Engineer: What surface does this nanobody cover on ClpS, the Clp protease adapter protein?

The target sequence is: MHASSQIRLTFNQDHPAEHEDDSSGIAVQESKPALQAPPMYKVVLFNDDYTPMDFVVEVLETFFGMNRELATKIMLTVHTEGRAVCGVYTRDIAETKAMQVNQYARESQHPLLCEIEKDG

The starting nanobody is: QVQLVESGGGLVQAGGSLRLSCAASGFTISSFVVNWFRRAPGKEREFVAAIDGRDGIAFYTDSVQGRFTISRDHAKNTVSLQMNSLRPEDTAVYYCAANGRLSRTDYDYWGQGTRVTVSA

Here is the predicted structure of the unmutated complex.
Amino acid sequence: MHASSQIRLTFNQDHPAEHEDDSSGIAVQESKPALQAPPMYKVVLFNDDYTPMDFVVEVLETFFGMNRELATKIMLTVHTEGRAVCGVYTRDIAETKAMQVNQYARESQHPLLCEIEKDG
Amino acid sequence: QVQLVESGGGLVQAGGSLRLSCAASGFTISSFVVNWFRRAPGKEREFVAAIDGRDGIAFYTDSVQGRFTISRDHAKNTVSLQMNSLRPEDTAVYYCAANGRLSRTDYDYWGQGTRVTVSA
Repeated sequence: MHASSQIRLTFNQDHPAEHEDDSSGIAVQESKPALQAPPMYKVVLFNDDYTPMDFVVEVLETFFGMNRELATKIMLTVHTEGRAVCGVYTRDIAETKAMQVNQYARESQHPLLCEIEKDG
Repeated sequence: QVQLVESGGGLVQAGGSLRLSCAASGFTISSFVVNWFRRAPGKEREFVAAIDGRDGIAFYTDSVQGRFTISRDHAKNTVSLQMNSLRPEDTAVYYCAANGRLSRTDYDYWGQGTRVTVSA
């Protein structure tokens, strides 16, 4: 799992030292950019009674780049424990992956559910 | 017609080994995940090990990891559970079950069970 990425706050792009305006506090923040990692999100698959196991393996290989061994182990975890984490990403990437998996599952007429959860 | 039949149970001293077999007829194990479960006297059934019949990838409960090995034989259409370093706590009726769907509770086929007794 990859747990961190670089955070960049959006700044005003024109920074002449003599430039002053009535914007309270914004210019002060440009001198020390934030070094905080963004919040990370788990992408999670859930067990259900109807989705074929080979479809789950296909989903894991296709949308999470897993090789067969890892994909089958994650599928078996969903089967035996009820749920499994497929990866950890920034929020936008995690949301995109969950949306893609759910859309593919519904187009394939399976109830497989993929959601994100805040990591940590 | 369609059935799973377990064999290989018996009485063994602690530290010993047994090999259980789960033979399928009427269907091909290569299309299923095959599980071993056990039920000890006075206890609820618990998961022991699983193997995906398609690729041979296995998953184990923590208490048997490193002592038990699940394997498959396509030619004989069987799944085996090699049980080494047996402990009295491994005493149970062992049974196999097969499923092609993700479900944790509904299995397509069940065996009748084979008794394993591990004496101190």

Analyst: It covers two helical stretches and the loops beside them, mainly with CDR2 and CDR3. Numbering runs sequentially along each chain, without an antibody scheme. Every structure and binding effect here is a model's prediction, presumably a reasonable guess, and none is measured.

Engineer: Would isoleucine in place of Arg54, with histidine in place of Tyr107, disrupt binding?

Analyst: Yes, predicted binding is severely disrupted. Arg54 lies against target Asp54, and Tyr107 against target His79. The variant has no reliable placement, so the starting nanobody remains the working design.

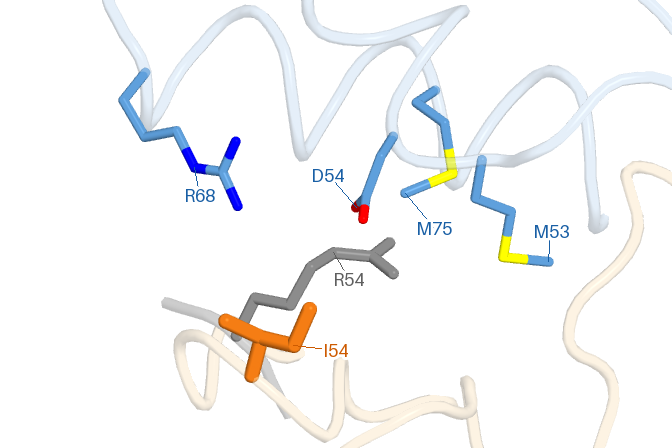
Isoleucine in place of Arg54 near target Asp54 and Arg68, with the old side chain gray, the new orange and target residues blue. These views use one predicted model apiece and draw its polar contacts as dashes; the text counts only contacts that most of the models share.

Engineer: Is binding impaired by glutamate in place of Ile57 and histidine in place of Arg104?

Analyst: Yes, badly, and the model finds no convincing pose. Ile57 touches target Glu69, which might repel a glutamate. Arg104 hydrogen-bonds to the backbone of target Thr80, which histidine may not reach.

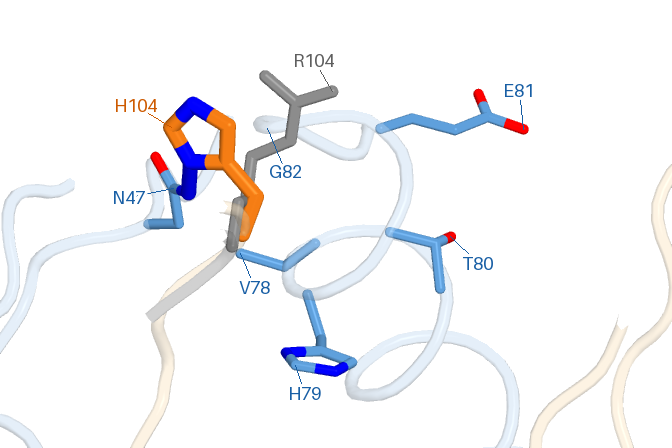
Histidine in place of Arg104, near target Asn47 and Thr80.

Engineer: Which binds more tightly, the working design or a variant with valine in place of Ile57?

Analyst: The variant, by prediction, and it becomes the working design. The smaller valine touches the same target residues, Glu69, Thr72 and Lys73, so the contacts don't explain the gain.

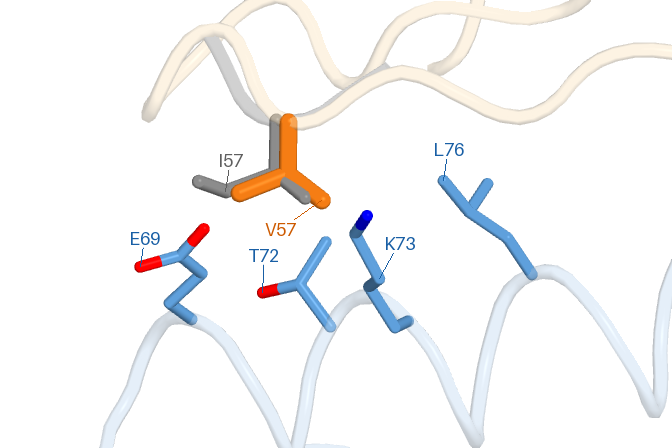
Valine in place of Ile57, near target Glu69, Thr72 and Lys73.

Engineer: Does glutamine in place of both Asn35 and Arg104 make the binder less effective?

Analyst: Yes, far less in the prediction, with no dependable pose. Asn35 hydrogen-bonds to target His79, while Arg104 reaches the backbone of target Thr80. Lengthening one side chain and shortening the other could spoil either bond.

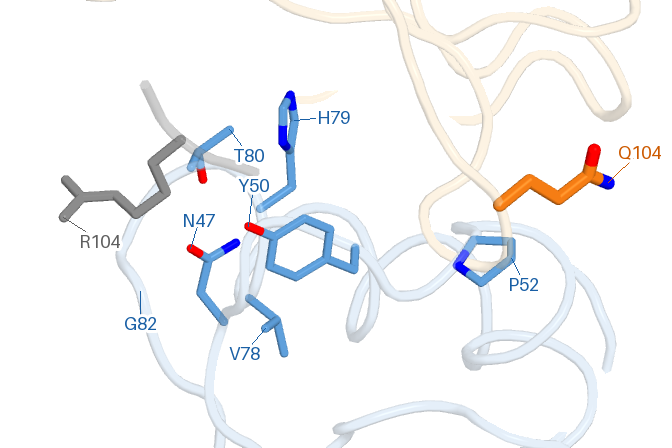
Glutamine in place of Arg104, near target His79 and Thr80.

Engineer: Would glycine in place of Arg101 disrupt binding?

Analyst: Yes, modelled binding suffers greatly, and the placement becomes uncertain. Arg101 rests on target Tyr50 and hydrogen-bonds to its backbone. Glycine removes that side chain and may also loosen CDR3.

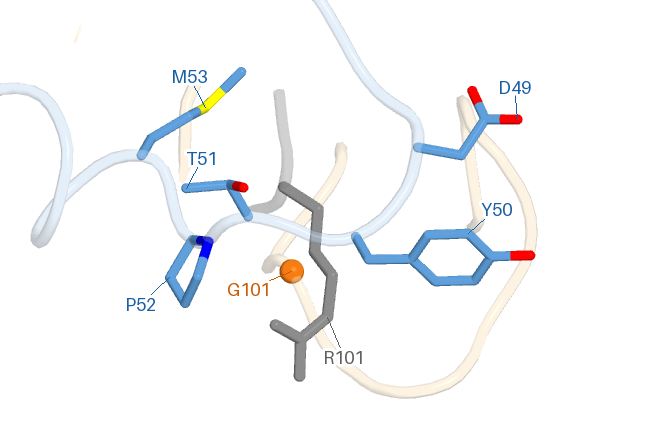
Glycine in place of Arg101, near target Asp49 and Tyr50.

Engineer: Is binding impaired by glutamate in place of Asp55 and tyrosine in place of Ala58?

Analyst: Not at all; predicted binding improves, and both are kept. Glu55 still touches target Arg68 and Thr72, though without the aspartate's salt bridge and hydrogen bond, and Tyr58, like the alanine, only grazes target Leu76. Binder Arg101 and Arg104 gain hydrogen bonds to the target backbone, so the benefit may be indirect.

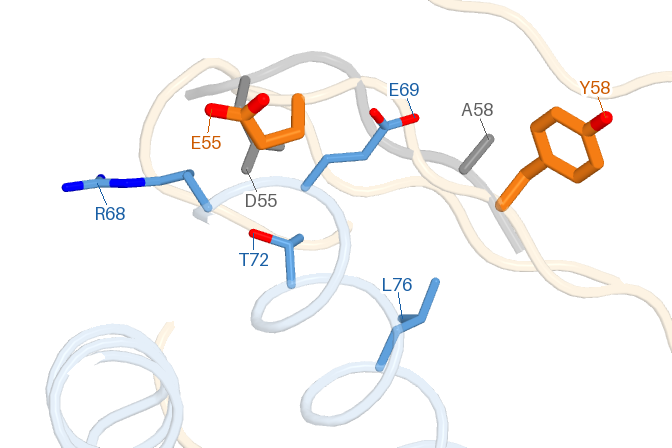
Glutamate in place of Asp55 and tyrosine in place of Ala58, near target Arg68, Thr72 and Leu76.

Engineer: Compare the working design with one carrying valine in place of Asp52 and leucine in place of Asn99. Which binds more tightly?

Analyst: The working design, by a wide predicted margin. Asp52 sits against target Thr72, and Asn99 brushes target Met53 and His79. With both polar groups made hydrophobic, no trustworthy pose emerges to show which matters.

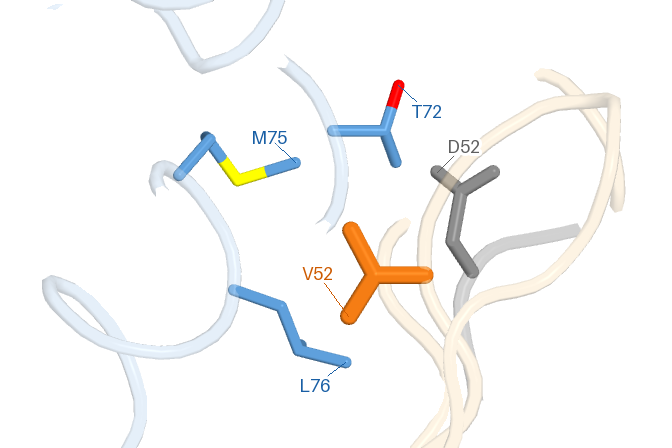
Valine in place of Asp52, near target Thr72, Met75 and Leu76.

Engineer: Do aspartate in place of Arg54 and phenylalanine in place of Arg101 make the binder less effective?

Analyst: Yes, computed binding is weaker. Binder position 54 trades a salt bridge with target Asp54 for one with target Arg68. Phe101 lies on target Tyr50 and Pro52 but cannot make the arginine's hydrogen bond to the backbone of target Asp49. Either exchange could be responsible.

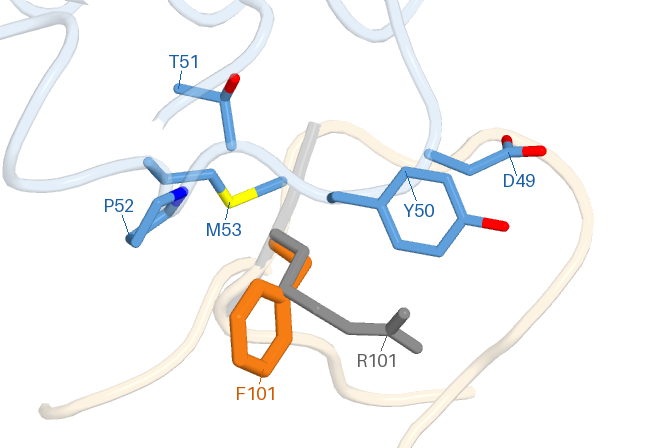
Phenylalanine in place of Arg101, near target Tyr50 and Pro52.

Engineer: Would lysine in place of Phe59 and valine in place of Arg104 disrupt binding?

Analyst: Yes, the expected loss is large. Lys59 gains a salt bridge to target Glu81 but loses the ring's contact with target Thr80. Val104 touches only target His79, giving up the arginine's hydrogen bonds to the target backbone. The new charge pair apparently cannot compensate.

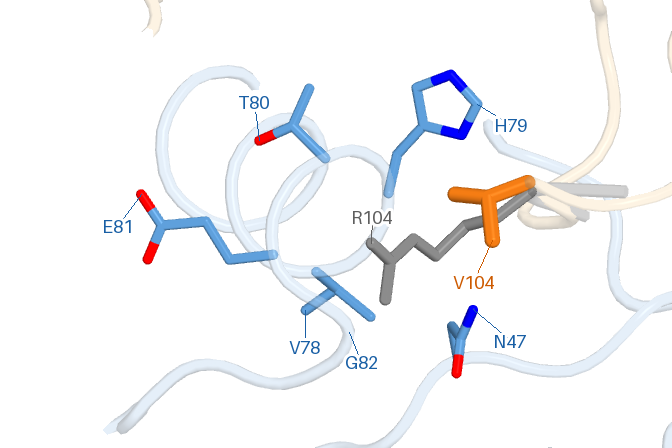
Valine in place of Arg104, near target His79 and Thr80.

Engineer: Is binding impaired by histidine in place of Asn35 and leucine in place of Tyr58?

Analyst: No, it's predicted to be preserved, though neither substitution is kept. His35 retains the hydrogen bond to target His79, and Leu58 skims target Leu76 as the tyrosine does.

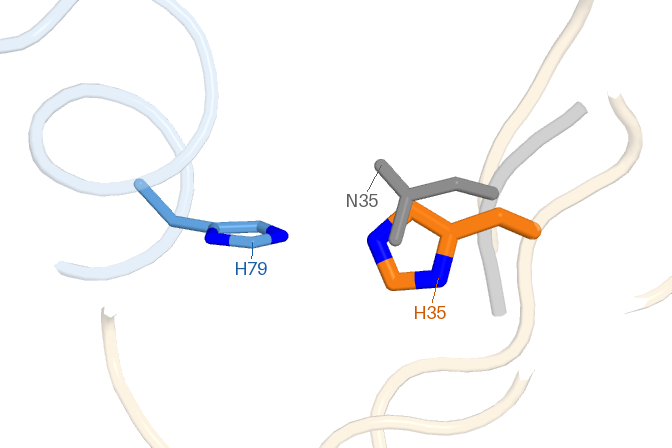
Histidine in place of Asn35, beside target His79.

Engineer: With proline in place of Arg101 and aspartate in place of Tyr107, does the variant or the working design bind more tightly?

Analyst: The prediction strongly favors the working design and cannot settle the variant's position. Proline removes the side chain that bonds to the backbone of target Asp49 and may distort CDR3. Aspartate removes the ring lying against target His79.

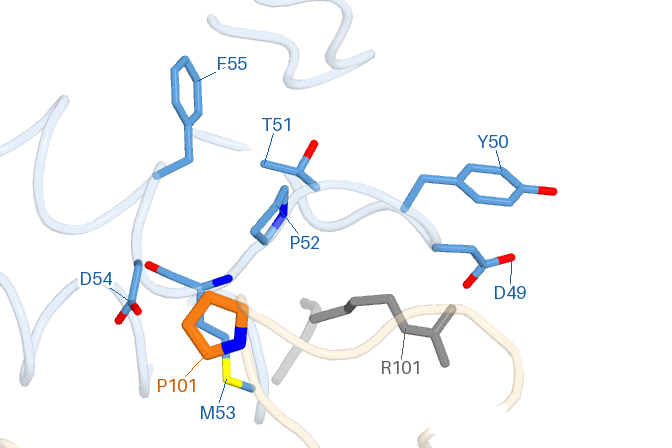
Proline in place of Arg101, near target Asp49 and Tyr50.

Engineer: Do threonine in place of Asn99 and arginine in place of Gly100 render the binder less effective?

Analyst: No, more effective in the model, and both join the working design. Thr99 packs against target Met53, which the asparagine scarcely reaches, while Arg100 keeps the glycine's backbone hydrogen bond to that residue. The added packing may help, but this step doesn't separate the two substitutions.

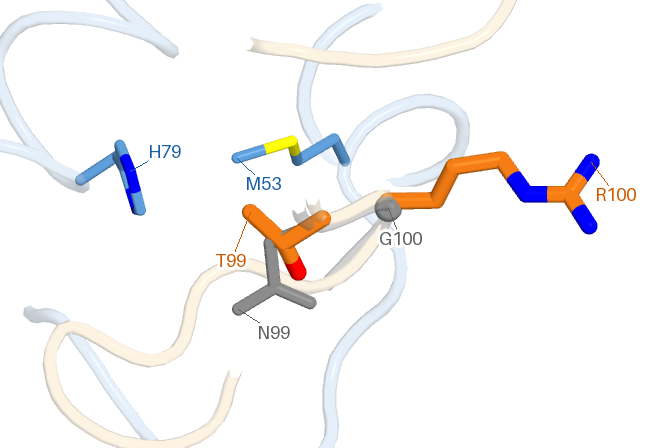
Threonine in place of Asn99 and arginine in place of Gly100, near target Met53 and His79.

Engineer: Would phenylalanine in place of Asp52 and alanine in place of Val57 disrupt binding?

Analyst: Yes, predicted binding falls sharply. Phe52 extends beyond target Thr72 to Met75 and Leu76, but Ala57 loses target Lys73, and binder Thr99 comes off target Met53. Added bulk at one spot may unsettle the fit elsewhere.

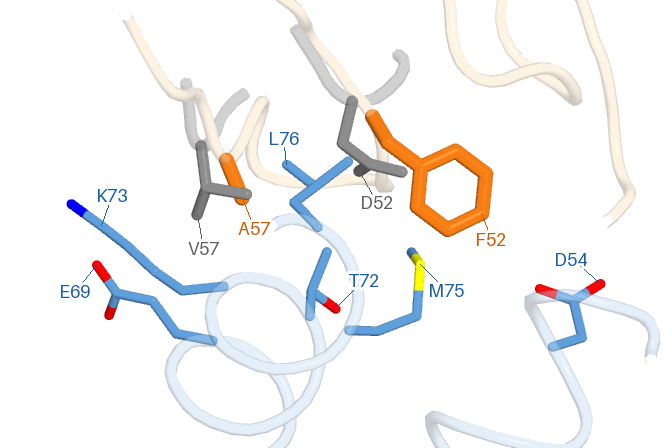
Phenylalanine in place of Asp52 and alanine in place of Val57, near target Thr72, Lys73 and Leu76.

Engineer: Is binding impaired by leucine in place of Tyr107?

Analyst: No, computed binding holds, and the working design stays as it is. The tyrosine touches and hydrogen-bonds to target His79, whereas leucine makes no lasting contact, suggesting that this interaction is dispensable.

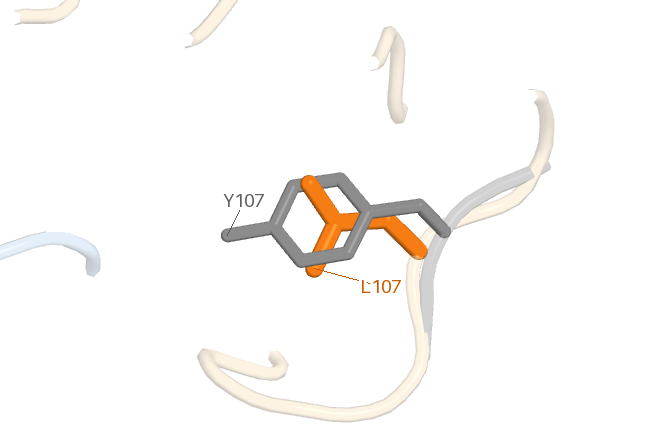
Leucine in place of Tyr107 on the binder.

Engineer: Compare tyrosine in place of Val33 with the working design: which binds more tightly?

Analyst: The working design is expected to. Val33 fits against target Met53 and Leu76. Tyrosine exchanges target Leu76 for Met75 and hydrogen-bonds to target Asp54, but CDR2 loses contacts with target Thr72, Lys73 and Thr80. The larger ring may act as a wedge.

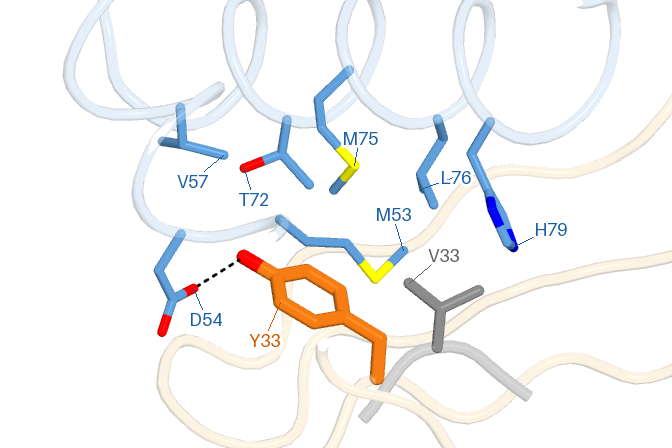
Tyrosine in place of Val33, near target Met53, Asp54 and Met75.

Engineer: Do asparagine in place of Phe59 and glutamine in place of Leu102 make the binder less effective?

Analyst: Yes, modelled binding weakens. Leu102 nestles among target Val56, Met75, Val78 and His79, a largely hydrophobic pocket that probably suits glutamine poorly. Gln102 leaves it, the pose shifts, and binder Ser103 loses its bonds to target Asp48 and Asp49. Asn59 replaces the ring's packing with hydrogen bonds to target Lys73, Thr77 and Thr80.

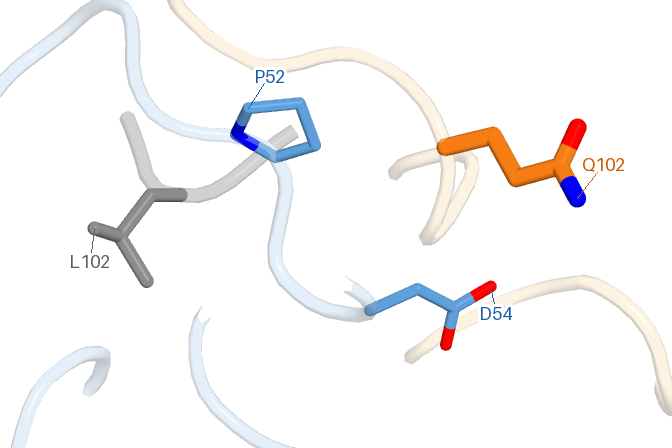
Glutamine in place of Leu102, near target Pro52 and Asp54.

Engineer: Would isoleucine in place of both Thr99 and Asp106 disrupt binding?

Analyst: Yes, severely by prediction, leaving no credible pose. Thr99 touches target Met53, and Asp106 sits near the like-charged target Asp49. Removing that repulsion might seem helpful, so the contacts don't account for the loss.

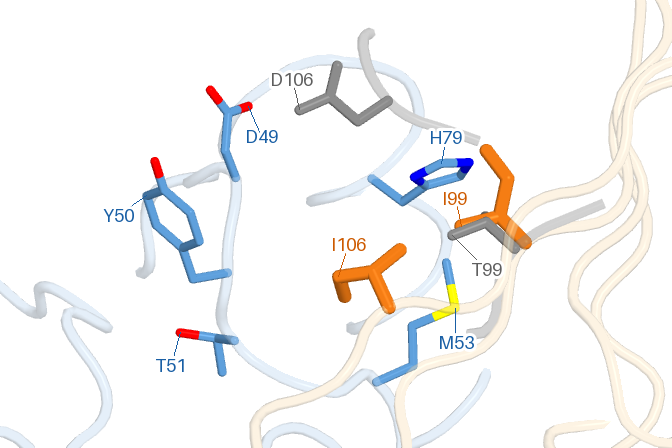
Isoleucine in place of Thr99 and Asp106, near target Asp49 and Met53.

Engineer: Is binding impaired by glutamine in place of Arg100 and isoleucine in place of Thr105?

Analyst: No, predicted binding is about the same, and neither is adopted. Gln100 keeps the bond to target Met53, which needs only backbone atoms. Ile105 sits more firmly against target Asp49 than threonine does, without evident benefit.

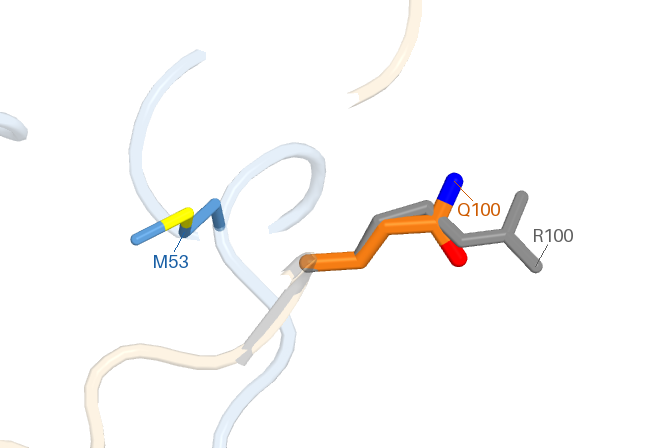
Glutamine in place of Arg100, beside target Met53.

Engineer: Which design is best overall?

Analyst: The one carrying Glu55, Val57, Tyr58, Thr99 and Arg100. It is predicted to bind far better than the starting nanobody, with a confidently modelled interface.

Its sequence is: QVQLVESGGGLVQAGGSLRLSCAASGFTISSFVVNWFRRAPGKEREFVAAIDGREGVYFYTDSVQGRFTISRDHAKNTVSLQMNSLRPEDTAVYYCAATRRLSRTDYDYWGQGTRVTVSA

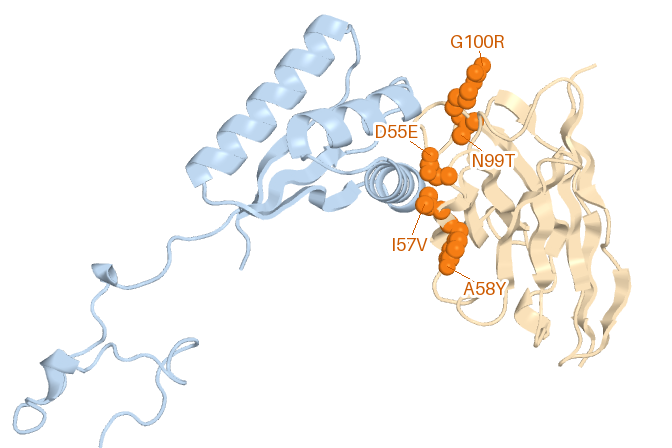
The whole final complex, with the target pale blue, the binder pale orange and side chains that differ from the start as orange spheres.

Engineer: What does this target want from a binder?

Analyst: The predictions favor a CDR3 that sets Leu102 in the hydrophobic pocket and pairs its backbone with target Asp48, Thr51 and Met53. They favor long arginines at binder positions 101 and 104, lying against target Tyr50 and reaching the backbone of target Thr80, respectively. Of those side chains, only Arg101 is tested alone.

Along the helices, they favor compact valines at binder positions 33 and 57, an aromatic ring at 59, and a hydrogen-bonding side chain at 35 for target His79. Small polar residues appear to suit binder positions 52 and 99, while 58, 100, 105 and 107 tolerate some change.

They argue against a large ring at binder position 33 and against stripping the side chain from 101. Less certainly, because those substitutions come in pairs, they also disfavor replacing Arg54 or Arg104, making 102 polar, or making 52 or 99 hydrophobic. A new salt bridge or hydrogen bond can still leave predicted binding weaker when existing contacts are lost with it.